# Editing a minibinder against a DUF86 domain-containing protein

The surface covered by this binder lay on a DUF86 domain-containing protein from Actinomycetes and spanned two helical stretches and the loop between them. The helices offered arginines, acidic and polar groups and a few small side chains, while the loop displayed leucines and valines. All structures and outcomes here were computed, so every statement about binding is a prediction with no measurement behind it.

Target sequence: MSRTPQDHLHDALDHLEILARHMAAGDLDDQTVSDAVCLRLGAAIESVSKVPADVREPVLGDRWRAIWATRNRIAHLYVLVDRQIIEQTVDQDVPAFRDAIITMLESLD

Starting binder, 73 residues: SEEEYEAMKERFKARLLERARAEGVTEEVLRLVNSSFIKDVADQIYFGHPPSELEEAIDREVDFVVRQLKKQQ

Predicted starting complex, target first:
């Protein structure tokens, strides 16, 4: 059976939960922690990218383009990823991103 | 608009290259600053901030990227 939009959204939430555990266990000054956080952030965004646009767009709008660009920077040119940028993203954007994922799941009920 | 986005992207690129060269980043390392990278950063700035914050966001990204480029040398 094909993977559903709900499956992808649950995968994204799983990645964000693991991201939160990494943040609780250390801080972004630790290279191992920052690498794990970046991996999970990128994976969460990639999972959301597999959700049909007609589910994603009403919730995220044009901000999706900024979110997807974050994943591209992690995936394609990690040597230029600055810990300050990641720290700001985690503090300022991840809570709203998690809430958006939950809203998308609710729209599918 | 698309015109505003492209103009902002060109401002970011120009400031980045000017600052990086002024701070001694070699042309070899500047090859990391390709069109895909520029597009990704421009997307983050333009679609991640209100219009009133774009110039500050550009300068902040230039600072971050130049710092990272210098580490590659």
């Amino acid at each position: 059976m094909s993977r559903t939009p709900q499956d992808h959204l649950h995968d994204a939430l799983d990645h964000l939960e693991i991201l939160a555990r990494h943040m609780a266990a250390g801080d972004l000054d630790d290279q191992t922690v920052s690498d794990a956080v970046c991996l999970r952030l990128g994976a969460a965004i990639e999972s959301v990218s597999k959700v049909p646009a007609d589910v994603r767009e009403p919730v995220l709008g044009d901000r999706w383009r900024a979110i997807w660009a974050t994943r591209n920077r992690i995936a394609h040119l990690y040597v230029l990823v600055d810990r300050q940028i990641i720290e700001q993203t985690v503090d300022q954007d991840v809570p709203a991103f998690r809430d958006a994922i939950i809203t998308m799941l609710e729209s599918l009920d | 608009s698309e015109e505003e986005y492209e103009a902002m992207k060109e401002r970011f690129k120009a400031r980045l290259l000017e600052r990086a060269r002024a701070e001694g980043v070699t042309e070899e390392v500047l090859r990391l600053v390709n069109s895909s990278f520029i597009k990704d950063v421009a997307d983050q700035i333009y679609f991640g901030h209100p219009p009133s914050e774009l110039e500050e966001a550009i300068d902040r990204e230039v600072d971050f990227v130049v710092r990272q480029l210098k580490k590659q040398q």

The binder met this surface mainly through helices 3 and 4. In each round, a script made an edit to the incumbent, meaning the best design so far.

## Round 1: p.Asp43Asn

With p.Asp43Asn in helix 3, the binder ranked far worse than the starting design. Asp43 had packed against target Arg65 and formed a salt bridge with it, whereas asparagine only grazed target Arg65, Ala66 and Ala69. The two side chains are nearly the same size, which pointed to the lost charge as the cause. New packing of binder Phe64 against target Val81 and Asp82 did not compensate.

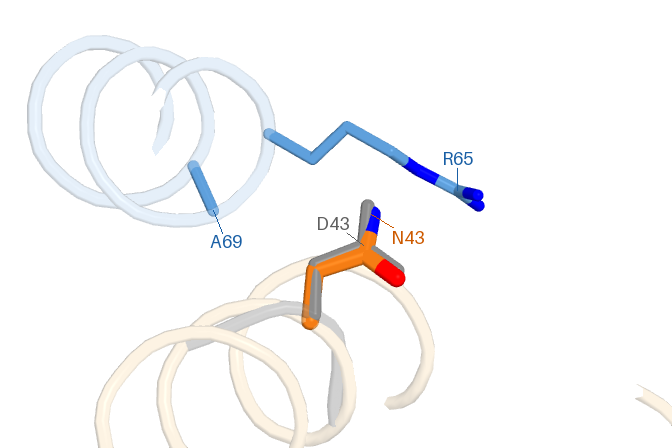
The p.Asp43Asn site, with the old side chain in gray, the new one in orange, and target Arg65 and Ala69 in blue. Throughout, dashed lines are the polar contacts of just the one model drawn; the discussion ignores those that don't recur across predictions.

## Round 2: p.Asp40Ser

The edit p.Asp40Ser was predicted to be very harmful. Asp40, in helix 3, had rested against target Asn72 and hydrogen-bonded to it, and the serine variant could not be placed reliably on the target. Serine can also form hydrogen bonds, but it may have lacked the reach or charge needed here.

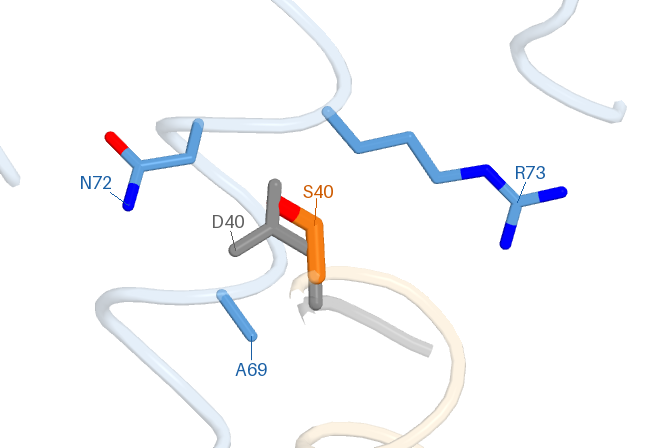
Close-up of p.Asp40Ser with target Ala69, Asn72 and Arg73.

## Round 3: p.Gln44Ile

The p.Gln44Ile variant ranked better and became the incumbent. In helix 3, Gln44 had packed against target Ala69 and hydrogen-bonded to target Thr70 and Arg73. Isoleucine gave up those bonds and lay against Ala69 and Thr70, while binder Val41 eased away from Arg73. The methyl groups of alanine and threonine plausibly suited a nonpolar partner, which costs less to remove from water than an amide does.

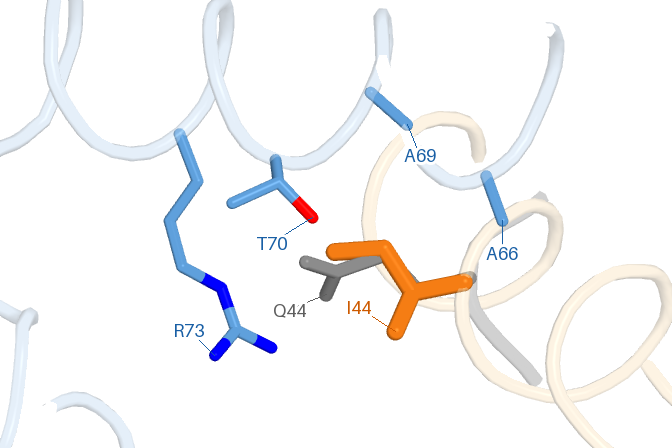
The edit p.Gln44Ile beside target Ala66, Ala69, Thr70 and Arg73.

## Round 4: p.Asp43Trp

The design carrying p.Asp43Trp scored far below the new incumbent. The salt bridge from Asp43 to target Arg65 was no longer possible, and the model found no dependable arrangement for the complex. The bulky indole may have crowded the site, although asparagine had already suggested that losing the charge was damaging enough.

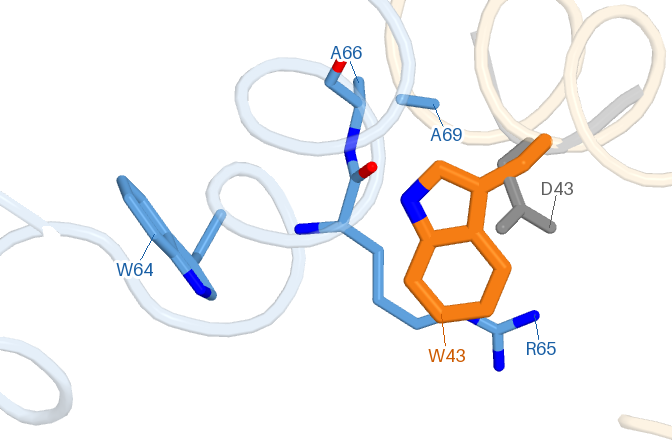
The p.Asp43Trp variant laid onto the earlier design's pose, with target Trp64, Arg65, Ala66 and Ala69.

## Round 5: p.Asp43Ser

A small residue at the same position, p.Asp43Ser, was expected to hurt badly. In place of the salt bridge, serine made only glancing contact with target Arg65, Ala66 and Ala69. Neutral replacements that were smaller, similar in size and larger had now all fared poorly, so the missing carboxylate was the simplest shared explanation.

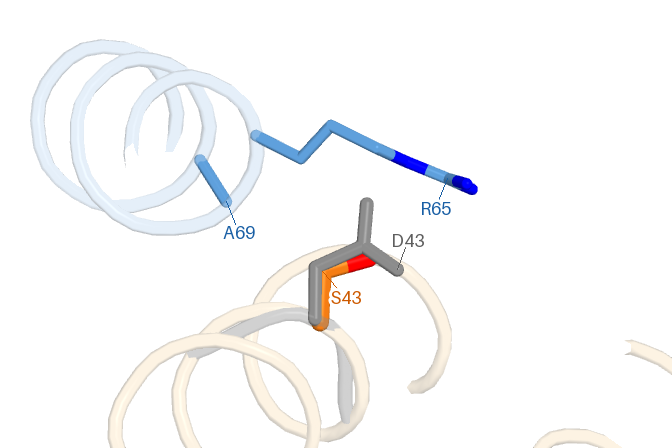
Target Arg65 and Ala69 around p.Asp43Ser.

## Round 6: p.Glu61Leu

In helix 4, p.Glu61Leu ranked far worse than the incumbent. Glu61 had formed a salt bridge with target Arg73, and with leucine the binder's placement became uncertain. Leucine suits a helix but cannot pair with a guanidinium group, so this arginine probably needed an acidic partner too.

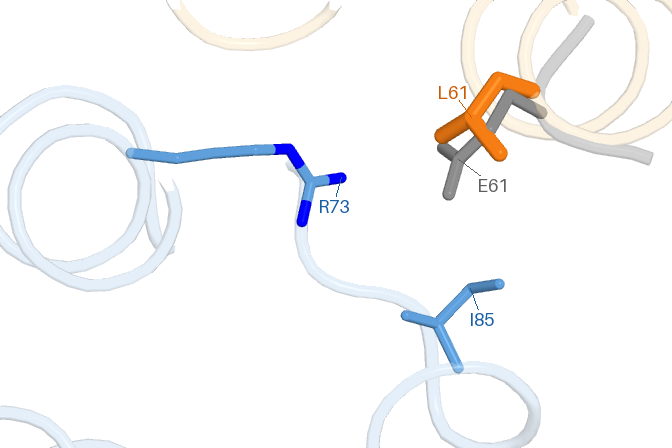
The p.Glu61Leu site with target Arg73 and Ile85.

## Round 7: p.Arg60Ile

The neighbouring edit p.Arg60Ile was predicted to be strongly harmful. In the incumbent, Arg60 donated a hydrogen bond to target Gln88, while the variant gave no trustworthy complex to inspect. A short, branched hydrocarbon cannot supply that bond, which may account for part of the loss.

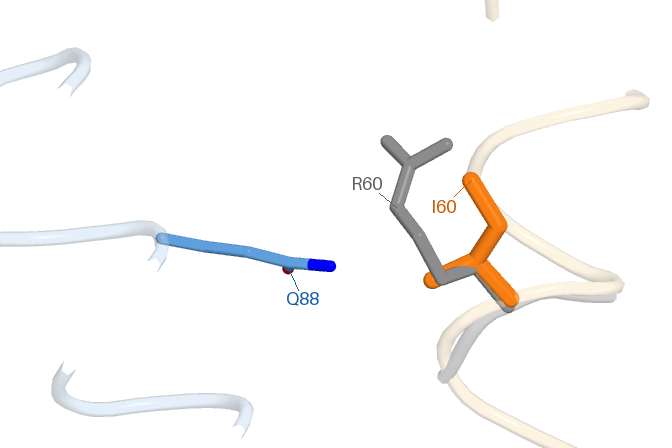
Close-up of p.Arg60Ile and target Gln88.

## Round 8: p.His49Arg

The edit p.His49Arg scored above the incumbent and was carried forward alongside Ile44. His49, in the loop after helix 3, had made no consistent contact with the target, but arginine formed a salt bridge with target Asp93. Being longer than histidine and reliably positive, it probably extended the interface to an acid that had been out of reach.

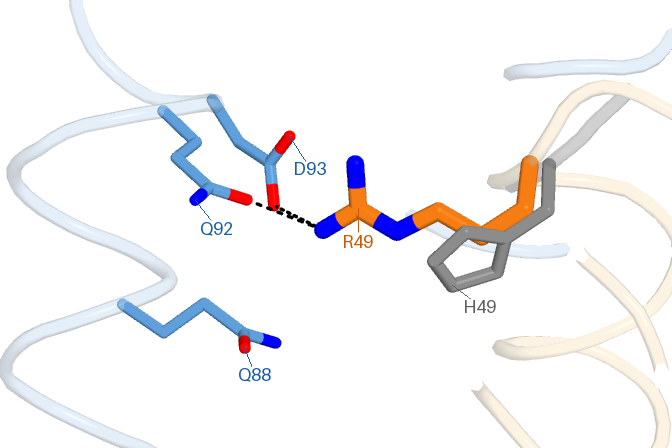
The edit p.His49Arg with target Gln88, Gln92 and Asp93.

## Round 9: p.Gln68Ala

Trimming a helix 4 side chain with p.Gln68Ala was expected to hurt. Gln68 had lain across Leu80, Val81 and Asp82 of the target loop, and alanine reached only Leu80. The reduced coverage seemed to outweigh any benefit from alanine's preference for helices.

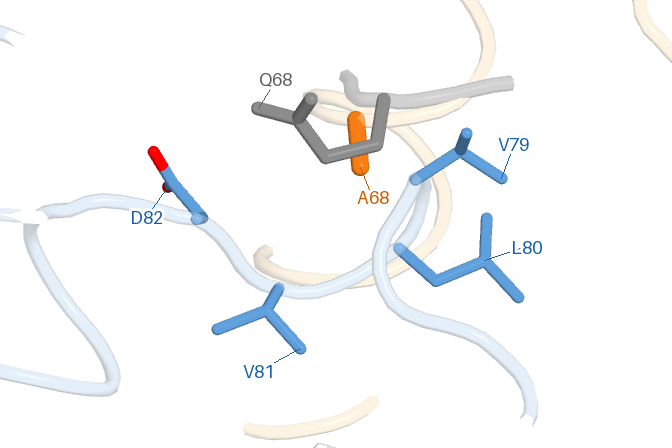
Target Val79, Leu80, Val81 and Asp82 around p.Gln68Ala.

## Round 10: p.Lys39Arg

The conservative helix 3 edit p.Lys39Arg ranked worse. Lys39 had sat near the like charge of target Arg65, whereas arginine had no lasting contact with the target. Binder Gln68 also lost its packing against target Val81. Separating positive charges would ordinarily be favorable, so the local contacts did not explain this result.

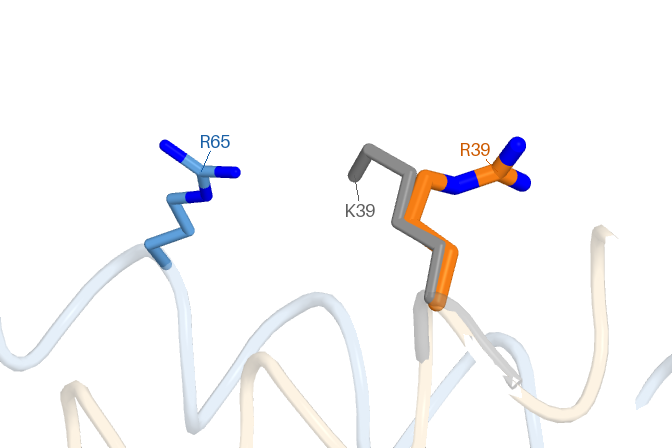
The p.Lys39Arg site with target Arg65.

## Round 11: p.Gln68Asn

The edit p.Gln68Asn was predicted to be harmless, ranking about level with the incumbent, which stayed in place. Asparagine lost glutamine's contact with target Val81 but still packed against target Leu80 and Asp82, hydrogen-bonding to Asp82 and to the Leu80 backbone. Set beside the alanine result, this suggested that an amide of either length could serve the loop.

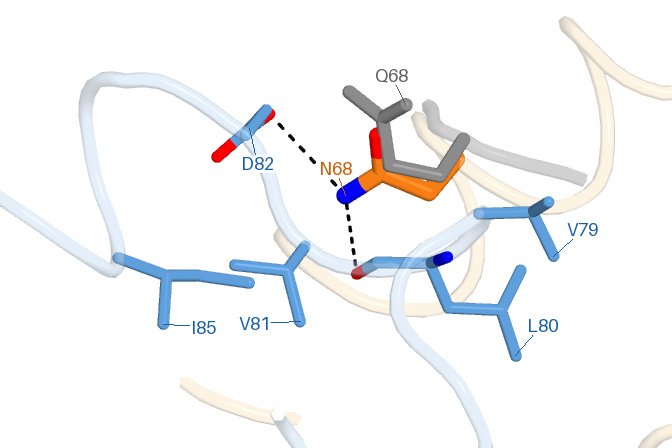
Close-up of p.Gln68Asn with target Val79, Leu80, Val81, Asp82 and Ile85.

## Round 12: p.Phe47Leu

With p.Phe47Leu, the design scored far below the incumbent. Near the end of helix 3, Phe47 had covered target Asp62, Arg65 and Ala66, and the leucine variant had no convincing docked position. Hydrophobicity alone was apparently insufficient, perhaps because a broad, flat ring fits along an arginine side chain better than a branched group does.

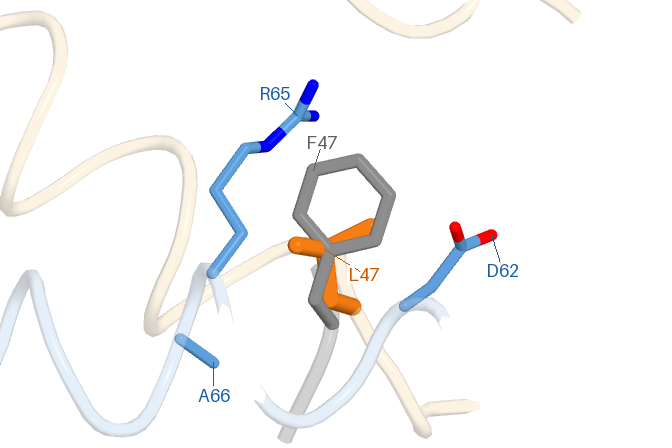
The edit p.Phe47Leu beside target Asp62, Arg65 and Ala66.

## Round 13: p.Gly48Thr

At the end of helix 3, p.Gly48Thr was expected to hurt severely. Glycine and threonine both merely brushed target Ala66, but the variant lost the links from binder Arg49 to target Asp93 and from binder Arg60 to target Gln88. Glycine allows backbone angles that are difficult for a beta-branched residue, so threonine may have distorted the turn into the loop.

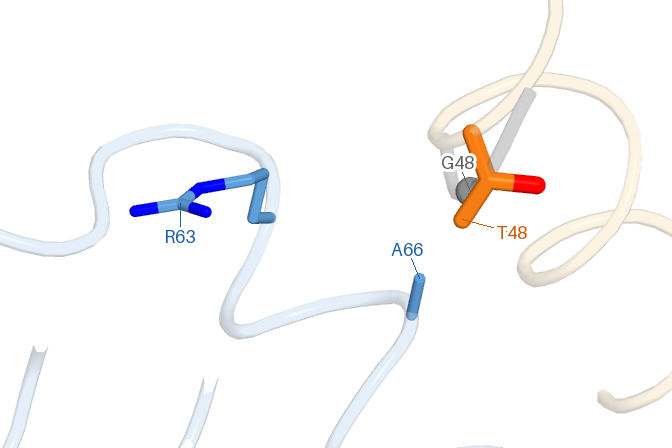
The p.Gly48Thr site with target Arg63 and Ala66.

## Round 14: p.Val41Glu

Adding an acid to helix 3 through p.Val41Glu ranked far worse. Valine had only skimmed target Arg73, and glutamate formed a salt bridge with it, while binder Lys71 gained one with target Asp82. However, binder Arg49, Arg60 and Phe64 lost their respective contacts with target Asp93, Gln88 and Gln84. Arg73 already had a partner in binder Glu61, and a competing acid may have shifted the binder at the expense of those contacts.

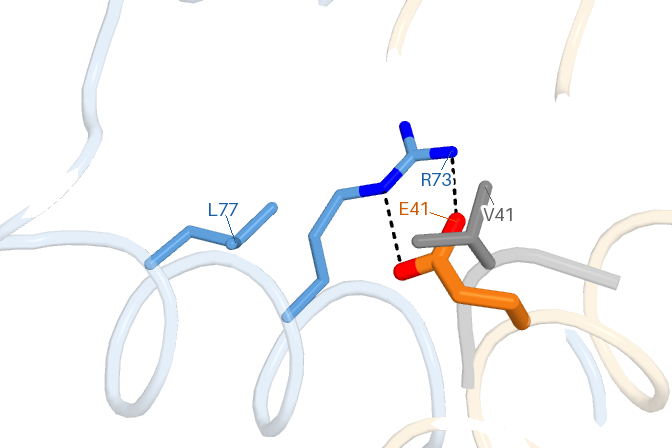
Target Arg73 and Leu77 near p.Val41Glu.

## Round 15: p.Gln72Arg

Near the binder's C terminus, p.Gln72Arg was predicted to be highly harmful. Gln72 had rested on target Val79, whereas arginine made just a faint contact with target Leu80. Binder Arg49, Arg60 and Gln68 also lost their links to target Asp93, Gln88 and Val81, respectively. A long, charged side chain probably suited this nonpolar stretch poorly, though the reason for the distant losses was unclear.

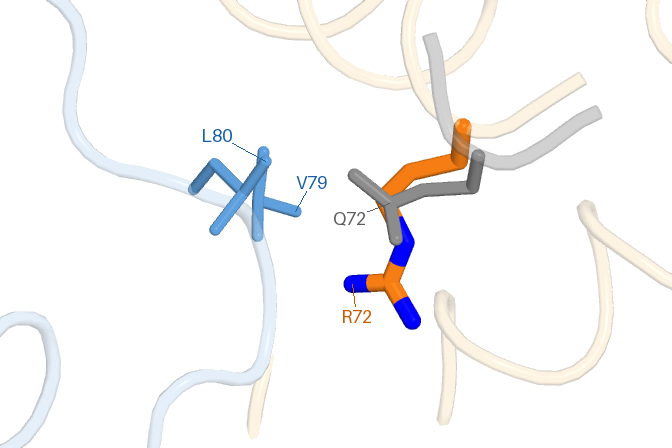
Close-up of p.Gln72Arg with target Val79 and Leu80.

## Round 16: p.Phe37Asp

The helix 3 edit p.Phe37Asp scored below the incumbent. Phe37 had packed against target Leu77 and Leu80, and aspartate traded this for a hydrogen bond to target His76. Binder Ile44 gained contact with target Arg73, but binder Leu32 came off Leu80, among other losses. The polar bond was probably a poor exchange for covering the leucines.

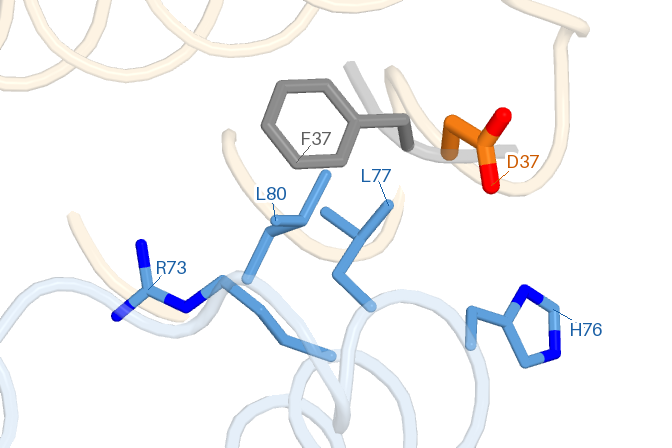
The edit p.Phe37Asp among target Arg73, His76, Leu77 and Leu80.

## Round 17: p.Phe64Gly

Removing a helix 4 side chain with p.Phe64Gly was expected to help, and the edit was kept. Phe64 had packed against target Gln84 and Ile85, while glycine scarcely reached target Asp82. Elsewhere, binder Glu61 now packed against Ile85, and binder Phe37 against target Arg73. Glycine usually destabilizes a helix, so one reading was that removing the ring let other residues settle well enough to offset that cost.

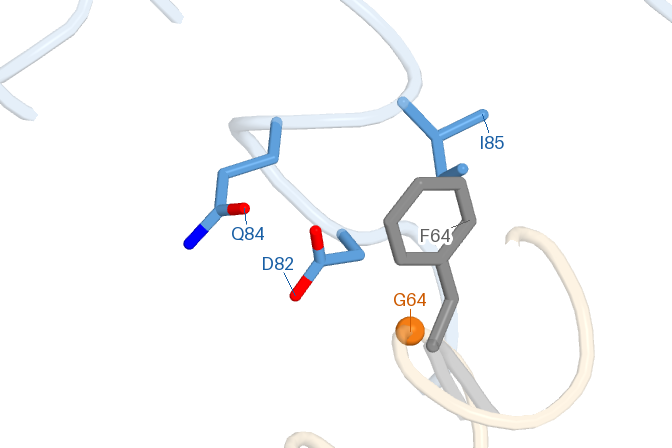
The p.Phe64Gly site with target Asp82, Gln84 and Ile85.

## The resulting design

The best design combined p.Gln44Ile, p.His49Arg and p.Phe64Gly. It ranked far better than the start, and its interface was predicted with confidence.

Final binder: SEEEYEAMKERFKARLLERARAEGVTEEVLRLVNSSFIKDVADIIYFGRPPSELEEAIDREVDGVVRQLKKQQ

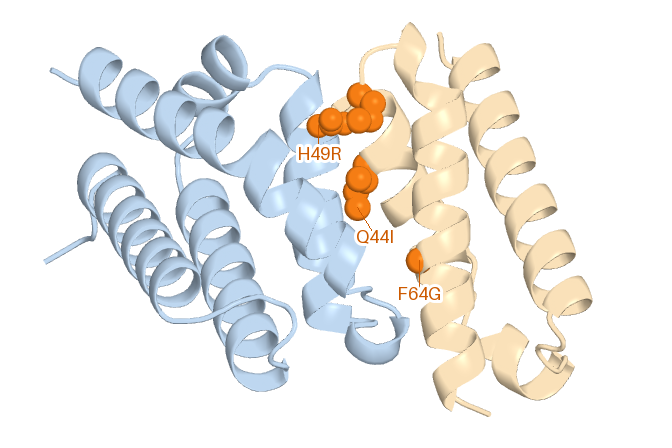
The whole final complex, with the target in pale blue, the binder in pale orange and the side chains that differ from the start as orange spheres.

## What this target wants from a binder

The predictions favored well-placed charges: binder Asp43 opposite target Arg65, binder Glu61 opposite target Arg73, and binder Arg49 opposite target Asp93. They also favored keeping binder Asp40, which ended up against target Ala69, and binder Arg60, which reached target Gln88. Binder Arg67 paired with target Asp82, but was never edited.

For packing, the preferred binder residues were a nonpolar Ile44 over target Ala69 and Thr70, an aromatic Phe47 along target Asp62 and Arg65, and Phe37 on the target's loop leucines. That loop was also best served by an amide at binder position 68 and by glutamine rather than arginine at 72. Glycine was preferred to threonine at binder position 48 and to phenylalanine at 64, although other small residues went untested.

The predictions argued against neutralizing the binder's interface acids, shrinking the ring at 47, putting charges against the nonpolar part of the target loop, or assuming that arginine could stand in for Lys39. They also disfavored an extra acid at 41, where a new salt bridge came with the loss of established contacts elsewhere.